Interviewer: The target is Peptidase M23 from Streptomycetaceae: MPASAASIPGGAQQFCGSQICLYYHSSEQGAQWVANDAEWGDLSGQTFNAQGNFGNVWDGYGQAIRNNAASVANGGYDTVYVYVYRAVDGWGPYDSVGAGGYGNLVNTWNNEASYSIYNHG

The starting nanobody, numbered sequentially along its chain, is: QVQLQESGGGLVQAGGSLRLSCAASAAISSLDPMGWYRQAPGKERAAAAAAHRDGGTIAADSVKGRFTISRDNAKNTVYLQMNSLKPEDTAVYYCAANPPGRNSTTYWGQGTQVTVSS

A model of the two together, with the target as the first chain:
Amino acid sequence: MPASAASIPGGAQQFCGSQICLYYHSSEQGAQWVANDAEWGDLSGQTFNAQGNFGNVWDGYGQAIRNNAASVANGGYDTVYVYVYRAVDGWGPYDSVGAGGYGNLVNTWNNEASYSIYNHG
Amino acid sequence: QVQLQESGGGLVQAGGSLRLSCAASAAISSLDPMGWYRQAPGKERAAAAAAHRDGGTIAADSVKGRFTISRDNAKNTVYLQMNSLKPEDTAVYYCAANPPGRNSTTYWGQGTQVTVSS
């Protein structure tokens, strides 16, 4: 079976303003990182740069996100993948989140380094 | 352990086309994702195009509209169709793939040279 975040299949458009939001804590708790427009990116040099949506909204703010995120939301309309390896090193273990989905990182929990947004159409 | 073997590289004039093939020692229906990276002289290796098994694809901005990745499970082969080639597409092209599972790693082919002359 394809790797998938432990997830709720819809609703992320209500609180994640981009195609990918990563959270410091599980269950979309803690501070978040909101992705830039790149469809394929390395998480190096990125930080939790925004207040979270739910509980403990400043936990982790300003910390590096690489190897430090626990949950993910997909506020967009295509599948998002989160990977253990840096973008130049391939993929390694990964989690996927369908459009509008959100939930905990399982295969990449606190070990993520890159992401992509895949086009199905 | 998965072995990957690229073929189809070579010399082509700008504006031309090539199709790269990647044969795998394991069924590609079990590999996810699979894709193509490239390394130009003096540059860091970079993703060119990739596909997840669910049919989703992605391509780097520099090759969008020109490169198309596809899978043929019956032939156990992944293809990269490269059209409208430019000299900056000159690179060694590597096939890459992940086996299934939480502890998966990325396996790489040995690469095939593509050279685009002006």

Designer: All structures and effects on binding here are a prediction model's presumably reasonable guesses, not measurements.

Interviewer: Does the first edit, T57W, leave binding better or worse?

Designer: Worse, by prediction. In the binder's CDR2, Trp57 keeps threonine's backbone hydrogen bond to target Asn119 and adds packing against it, so the contacts don't explain the loss. The start remains the parent sequence, the best so far, on which each round builds.

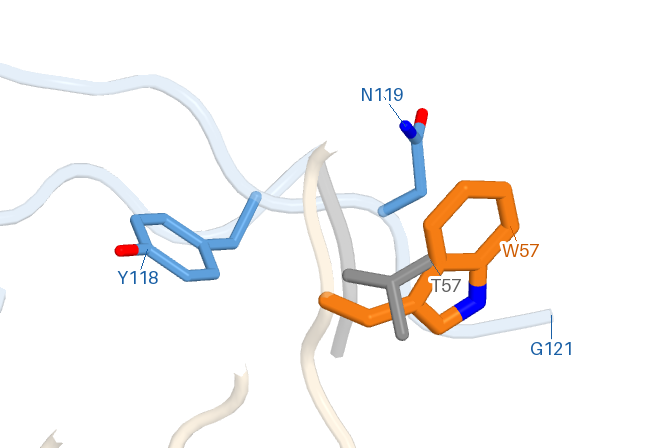
T57W near target Tyr118 and Asn119, with the old side chain gray, the new one orange and target residues blue. Each close-up shows one of several predicted models, with close polar atoms joined by dashes; a bond that most other predictions lack is treated as absent in the text.

Interviewer: Good or bad for binding: S104N/T106E in CDR3?

Designer: Very bad, the model suggests. Binder position 104 only grazes the target either way. Thr106, however, lies against target Tyr85, Gly90 and Trp91 and hydrogen-bonds to the backbone of Trp91 and Gly92. Glu106 holds no lasting contact, and the binder shifts. A charge probably suits this aromatic patch poorly, though the edits aren't separated.

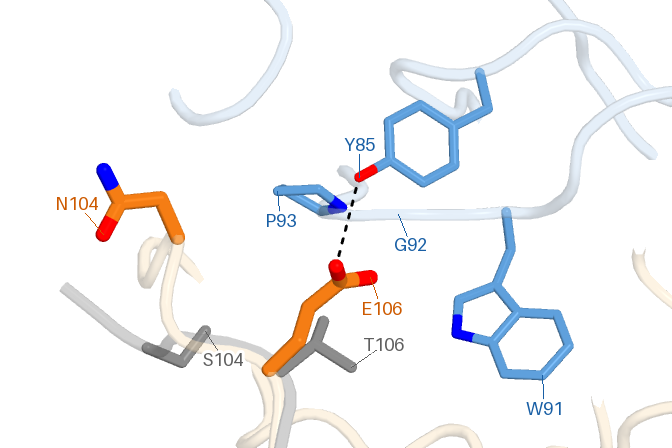
S104N/T106E near target Tyr85, Trp91 and Pro93, with the old binder laid onto the new pose.

Interviewer: True or false: G55I changes binding very little.

Designer: False; predicted binding deteriorates sharply. CDR2's Gly55 brushes target Asn119 and His120, while the isoleucine variant has no reliable placement. A large branched side chain may not fit.

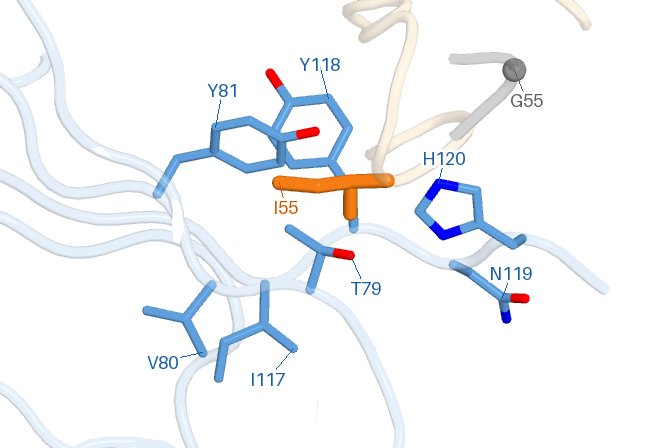
G55I overlaid on the earlier pose, near target Thr79, Tyr81 and His120.

Interviewer: Does D32I/P33V leave binding unchanged?

Designer: No, expected binding goes far down. In CDR1, Asp32 hydrogen-bonds to target Tyr94, and Pro33 rests against Trp91 and Tyr94. The variant can't be positioned with confidence. Losing either the polar group or the rigid ring could be responsible.

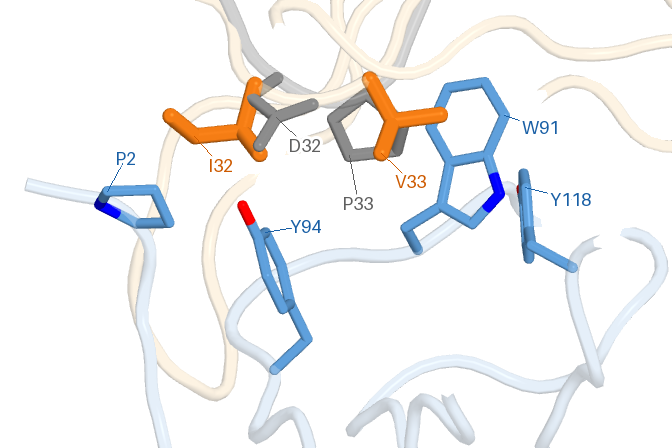
D32I/P33V overlaid on the earlier pose, near target Trp91 and Tyr94.

Interviewer: Is T105K better or worse than the parent sequence?

Designer: Much worse, as modelled. CDR3's Thr105 hydrogen-bonds to target Tyr85, which lysine only skims. The binder shifts, and its framework loses packing against target Val88 and Trp40. The short hydroxyl side chain seems better placed for that bond.

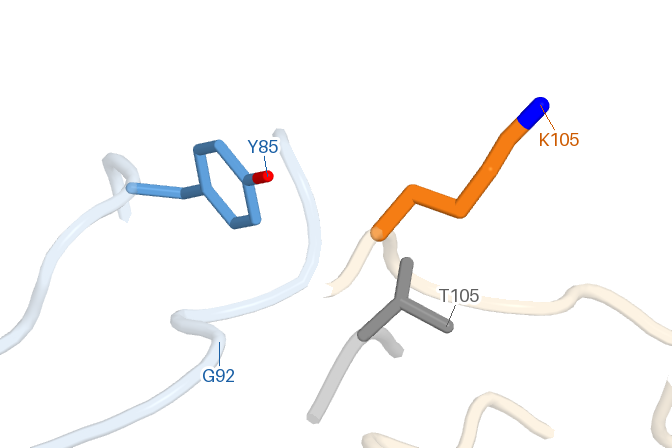
T105K near target Tyr85 and Gly92.

Interviewer: Is A97Y good or bad for binding?

Designer: Very bad, by prediction. CDR3's Ala97 hardly reaches target Trp91, and with tyrosine no convincing complex emerges. The bulky ring may disturb the base of the loop.

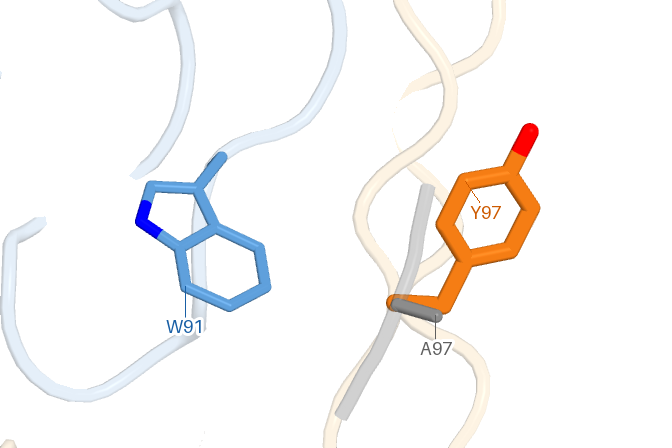
A97Y overlaid on the earlier pose, near target Trp91.

Interviewer: True or false: R53L makes little difference.

Designer: False; computed binding deteriorates greatly. Neither side chain at this CDR2 position keeps hold of the target. Elsewhere, binder Ala50 and His52 lose target Tyr118, while binder Tyr37 gains contacts with target Ala87 and Val88. The effect is presumably indirect.

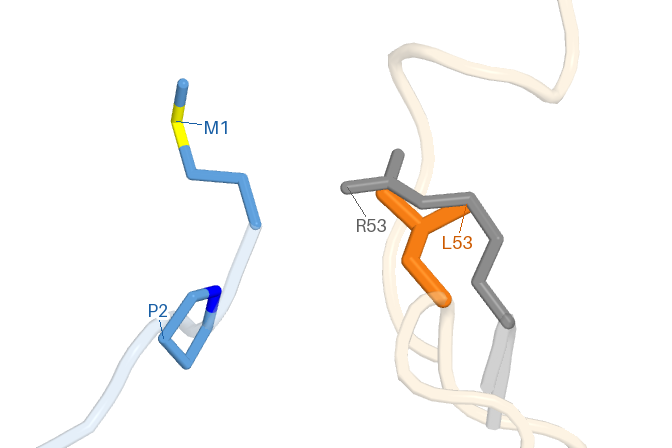
R53L with target Met1 and Pro2.

Interviewer: Does binding stay the same with D54W/A59V in CDR2?

Designer: No, it is predicted to fall steeply. Binder Asp54 hydrogen-bonds to target Tyr81 and His120, and binder Ala59 grazes target Trp40. The variant's position is uncertain, and added bulk at either site might be why.

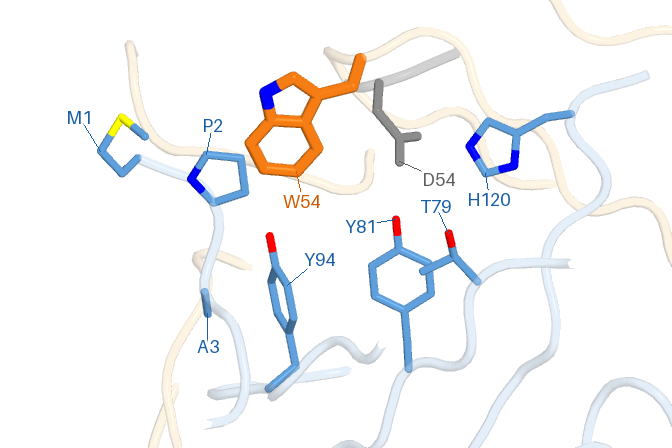
D54W overlaid on the earlier pose, near target Tyr81 and His120.

Interviewer: Better or worse with P33S/T105I?

Designer: Far worse, the model says. In CDR1, serine gives up proline's packing against target Trp91 and Tyr94. In CDR3, isoleucine lacks the hydroxyl that bonds to target Tyr85. The binder shifts, and either loss could contribute.

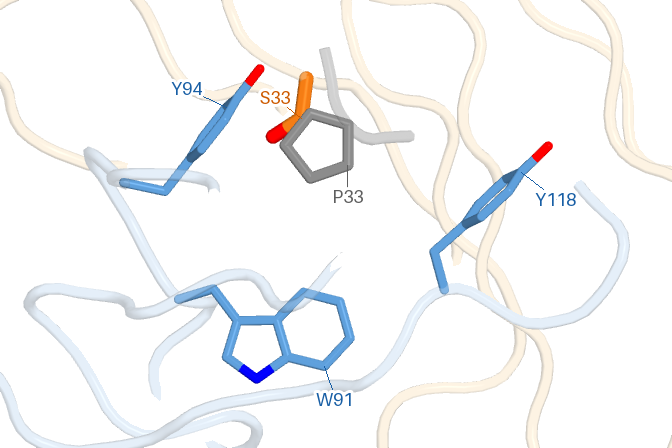
P33S near target Trp91, Tyr94 and Tyr118.

Interviewer: Good or bad: H52F?

Designer: Very bad for predicted binding. CDR2's His52 nestles among target Tyr81, Tyr94 and Tyr118 and hydrogen-bonds to Tyr83. Phenylalanine yields no dependable arrangement, suggesting that the site needs histidine's polar nitrogens or its smaller ring.

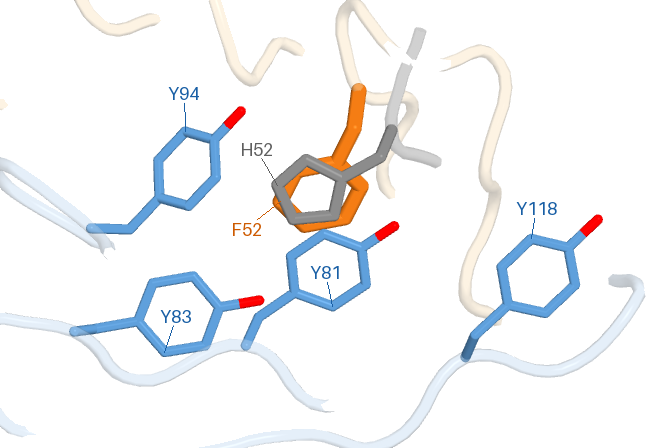
H52F among target Tyr81, Tyr83, Tyr94 and Tyr118.

Interviewer: True or false: G56Y hardly affects binding.

Designer: False; modelled binding is much weaker. The backbone of CDR2's Gly56 hydrogen-bonds to target His120, whereas the tyrosine variant finds no clear placement. The ring may crowd this turn.

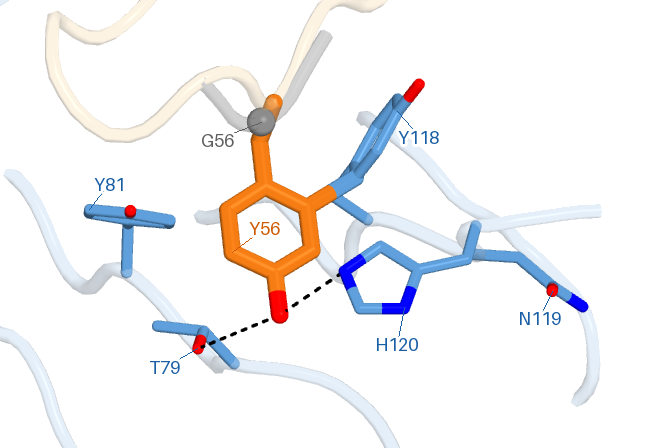
G56Y near target Tyr118, Asn119 and His120.

Interviewer: Does the smaller edit G56T leave binding unchanged?

Designer: No, predicted binding drops heavily, again without a trustworthy complex. Since both replacements fail, the turn may need glycine's tiny size or unusual backbone angles.

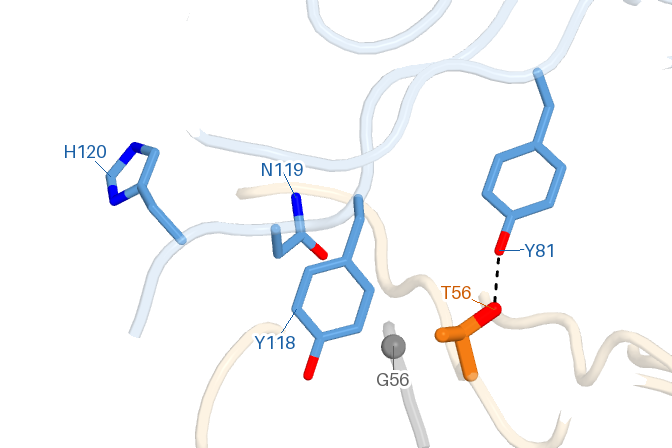
G56T near target Tyr81, Tyr118 and His120.

Interviewer: Does S104G bind better or worse than the parent sequence?

Designer: Better, by prediction. Like serine, CDR3's Gly104 only skims target Tyr85, Gly92 and Pro93, but binder Gly101 gains a backbone-to-backbone hydrogen bond with target Tyr94. Extra flexibility plausibly lets the loop settle there. The edit joins the parent sequence.

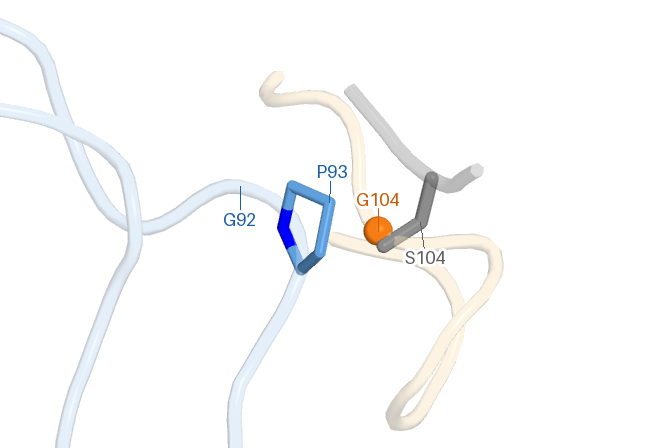
S104G near target Gly92 and Pro93.

Interviewer: Good or bad for binding: G55A/R102K?

Designer: Good, as computed. Where CDR2's Gly55 made only glancing contact, Ala55 sits against target Thr79, Tyr81 and Tyr118, although binder Asp54 loses its hydrogen bonds to target Tyr81 and His120. In CDR3, Lys102 leans on target Asn107 as arginine did. A methyl may fit where isoleucine could not, but neither edit is tested alone. Both are carried forward.

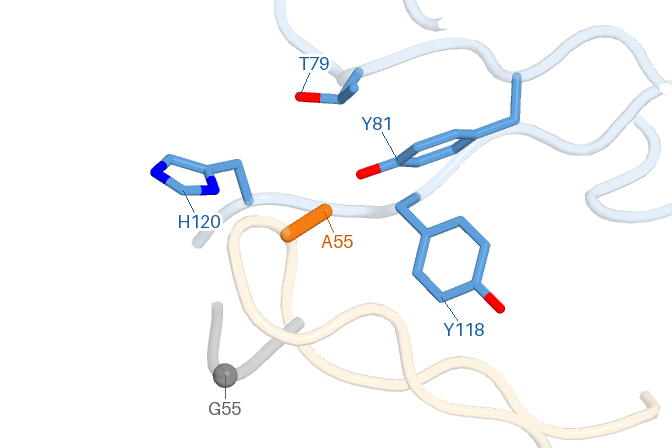
G55A near target Thr79, Tyr81 and Tyr118, with the old binder laid onto the new pose.

Interviewer: True or false: G101S/T106W in CDR3 changes little.

Designer: False; expected binding deteriorates badly, and the binder's placement becomes unclear. Serine might disturb Gly101's backbone bond to target Tyr94, or tryptophan might overfill Thr106's place beside target Tyr85 and Trp91.

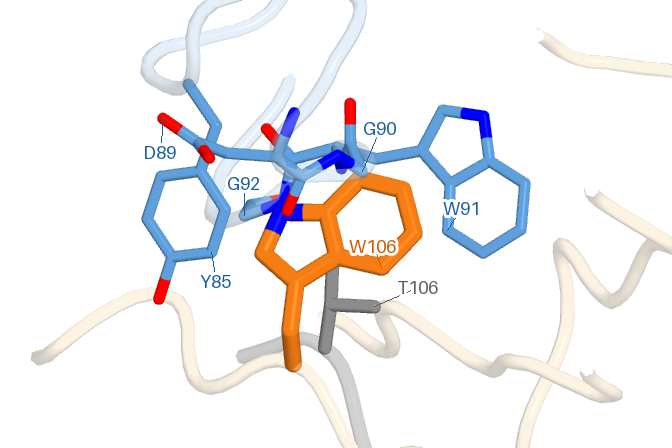
T106W overlaid on the earlier pose, near target Tyr85, Gly90 and Trp91.

Interviewer: Does A59R leave binding unchanged?

Designer: No, predicted binding goes far down. CDR2's Ala59 lightly touches target Glu39 and Trp40. Arginine could in principle pair with that glutamate, but no reliable complex forms in the model, perhaps for lack of room.

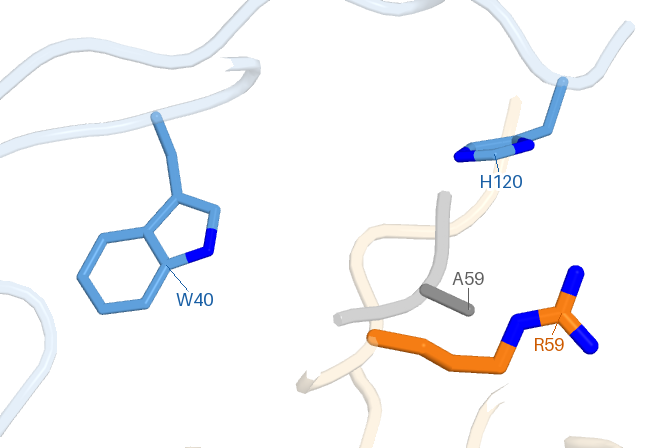
A59R with target Trp40 and His120.

Interviewer: And T57D/A59R, better or worse?

Designer: Far worse than the parent sequence, as modelled. Binder Thr57 by now only brushes target Tyr118, and the variant has no settled position. Aspartate doesn't rescue A59R, and its own effect can't be judged.

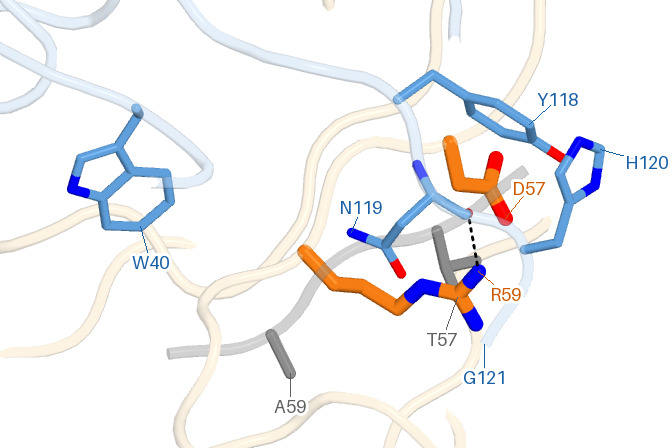
T57D/A59R near target Trp40, Tyr118 and Asn119.

Interviewer: Is I58L/G104P good or bad?

Designer: Bad, by prediction. In CDR2, leucine keeps isoleucine's contacts with target Trp40 and Tyr118 and adds Glu39. In CDR3, proline presses against target Pro93, which glycine only grazed. Yet binder Asp32 and Gly101 lose their backbone bonds to target Tyr94. A stiffer loop could explain that, though leucine may share the blame.

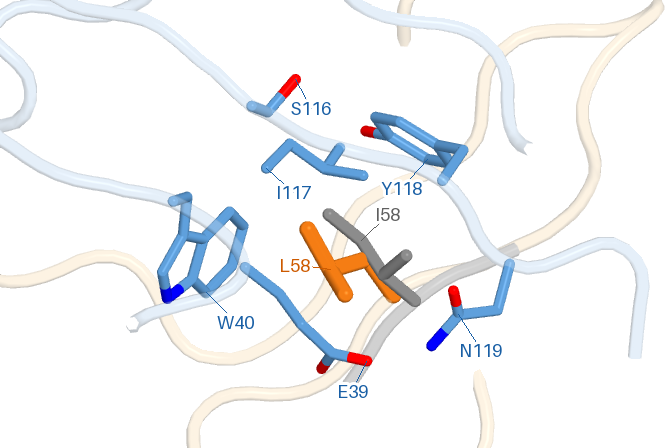
I58L near target Glu39, Trp40 and Tyr118.

Interviewer: Which design comes out best overall?

Designer: The one carrying G55A/R102K/S104G, which has a confidently modelled interface and is predicted to bind far better than the start: QVQLQESGGGLVQAGGSLRLSCAASAAISSLDPMGWYRQAPGKERAAAAAAHRDAGTIAADSVKGRFTISRDNAKNTVYLQMNSLKPEDTAVYYCAANPPGKNGTTYWGQGTQVTVSS

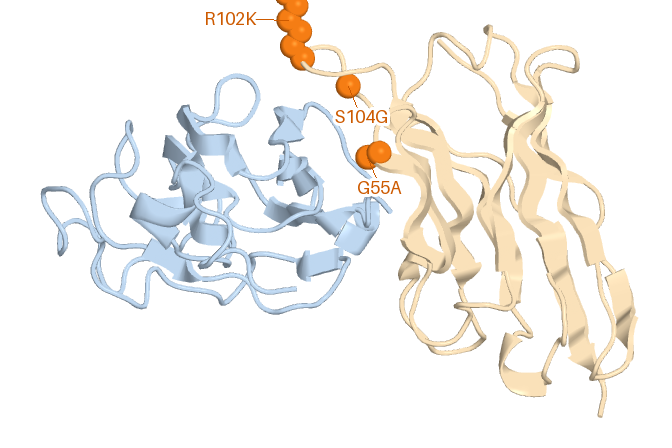
The final complex, with the target pale blue, the binder pale orange and G55A/R102K/S104G as orange spheres.

Interviewer: What does this target want from a binder?

Designer: The predictions favor compact side chains fitted to its aromatic surface. In CDR2, that means His52 among the target's tyrosines, Ala55 beside target Tyr81, glycine at 56, and hydrophobic Ile58 against target Trp40. CDR1's Asp32 and Pro33 hold target Tyr94. In CDR3, they favor small, polar Thr105 and Thr106 along the target's Tyr85 to Gly92 stretch, and a flexible Gly104 that seems to let Gly101 reach target Tyr94. Framework contacts complete the interface, including binder Lys64's salt bridge to target Glu39.

They disfavor bulk at binder positions 55, 56, 57, 59 and 97, long or charged replacements for the CDR3 threonines, and hydrophobic swaps at 52 and 53, though some of that evidence comes from paired edits. Extra packing alone is no guarantee of better predicted binding.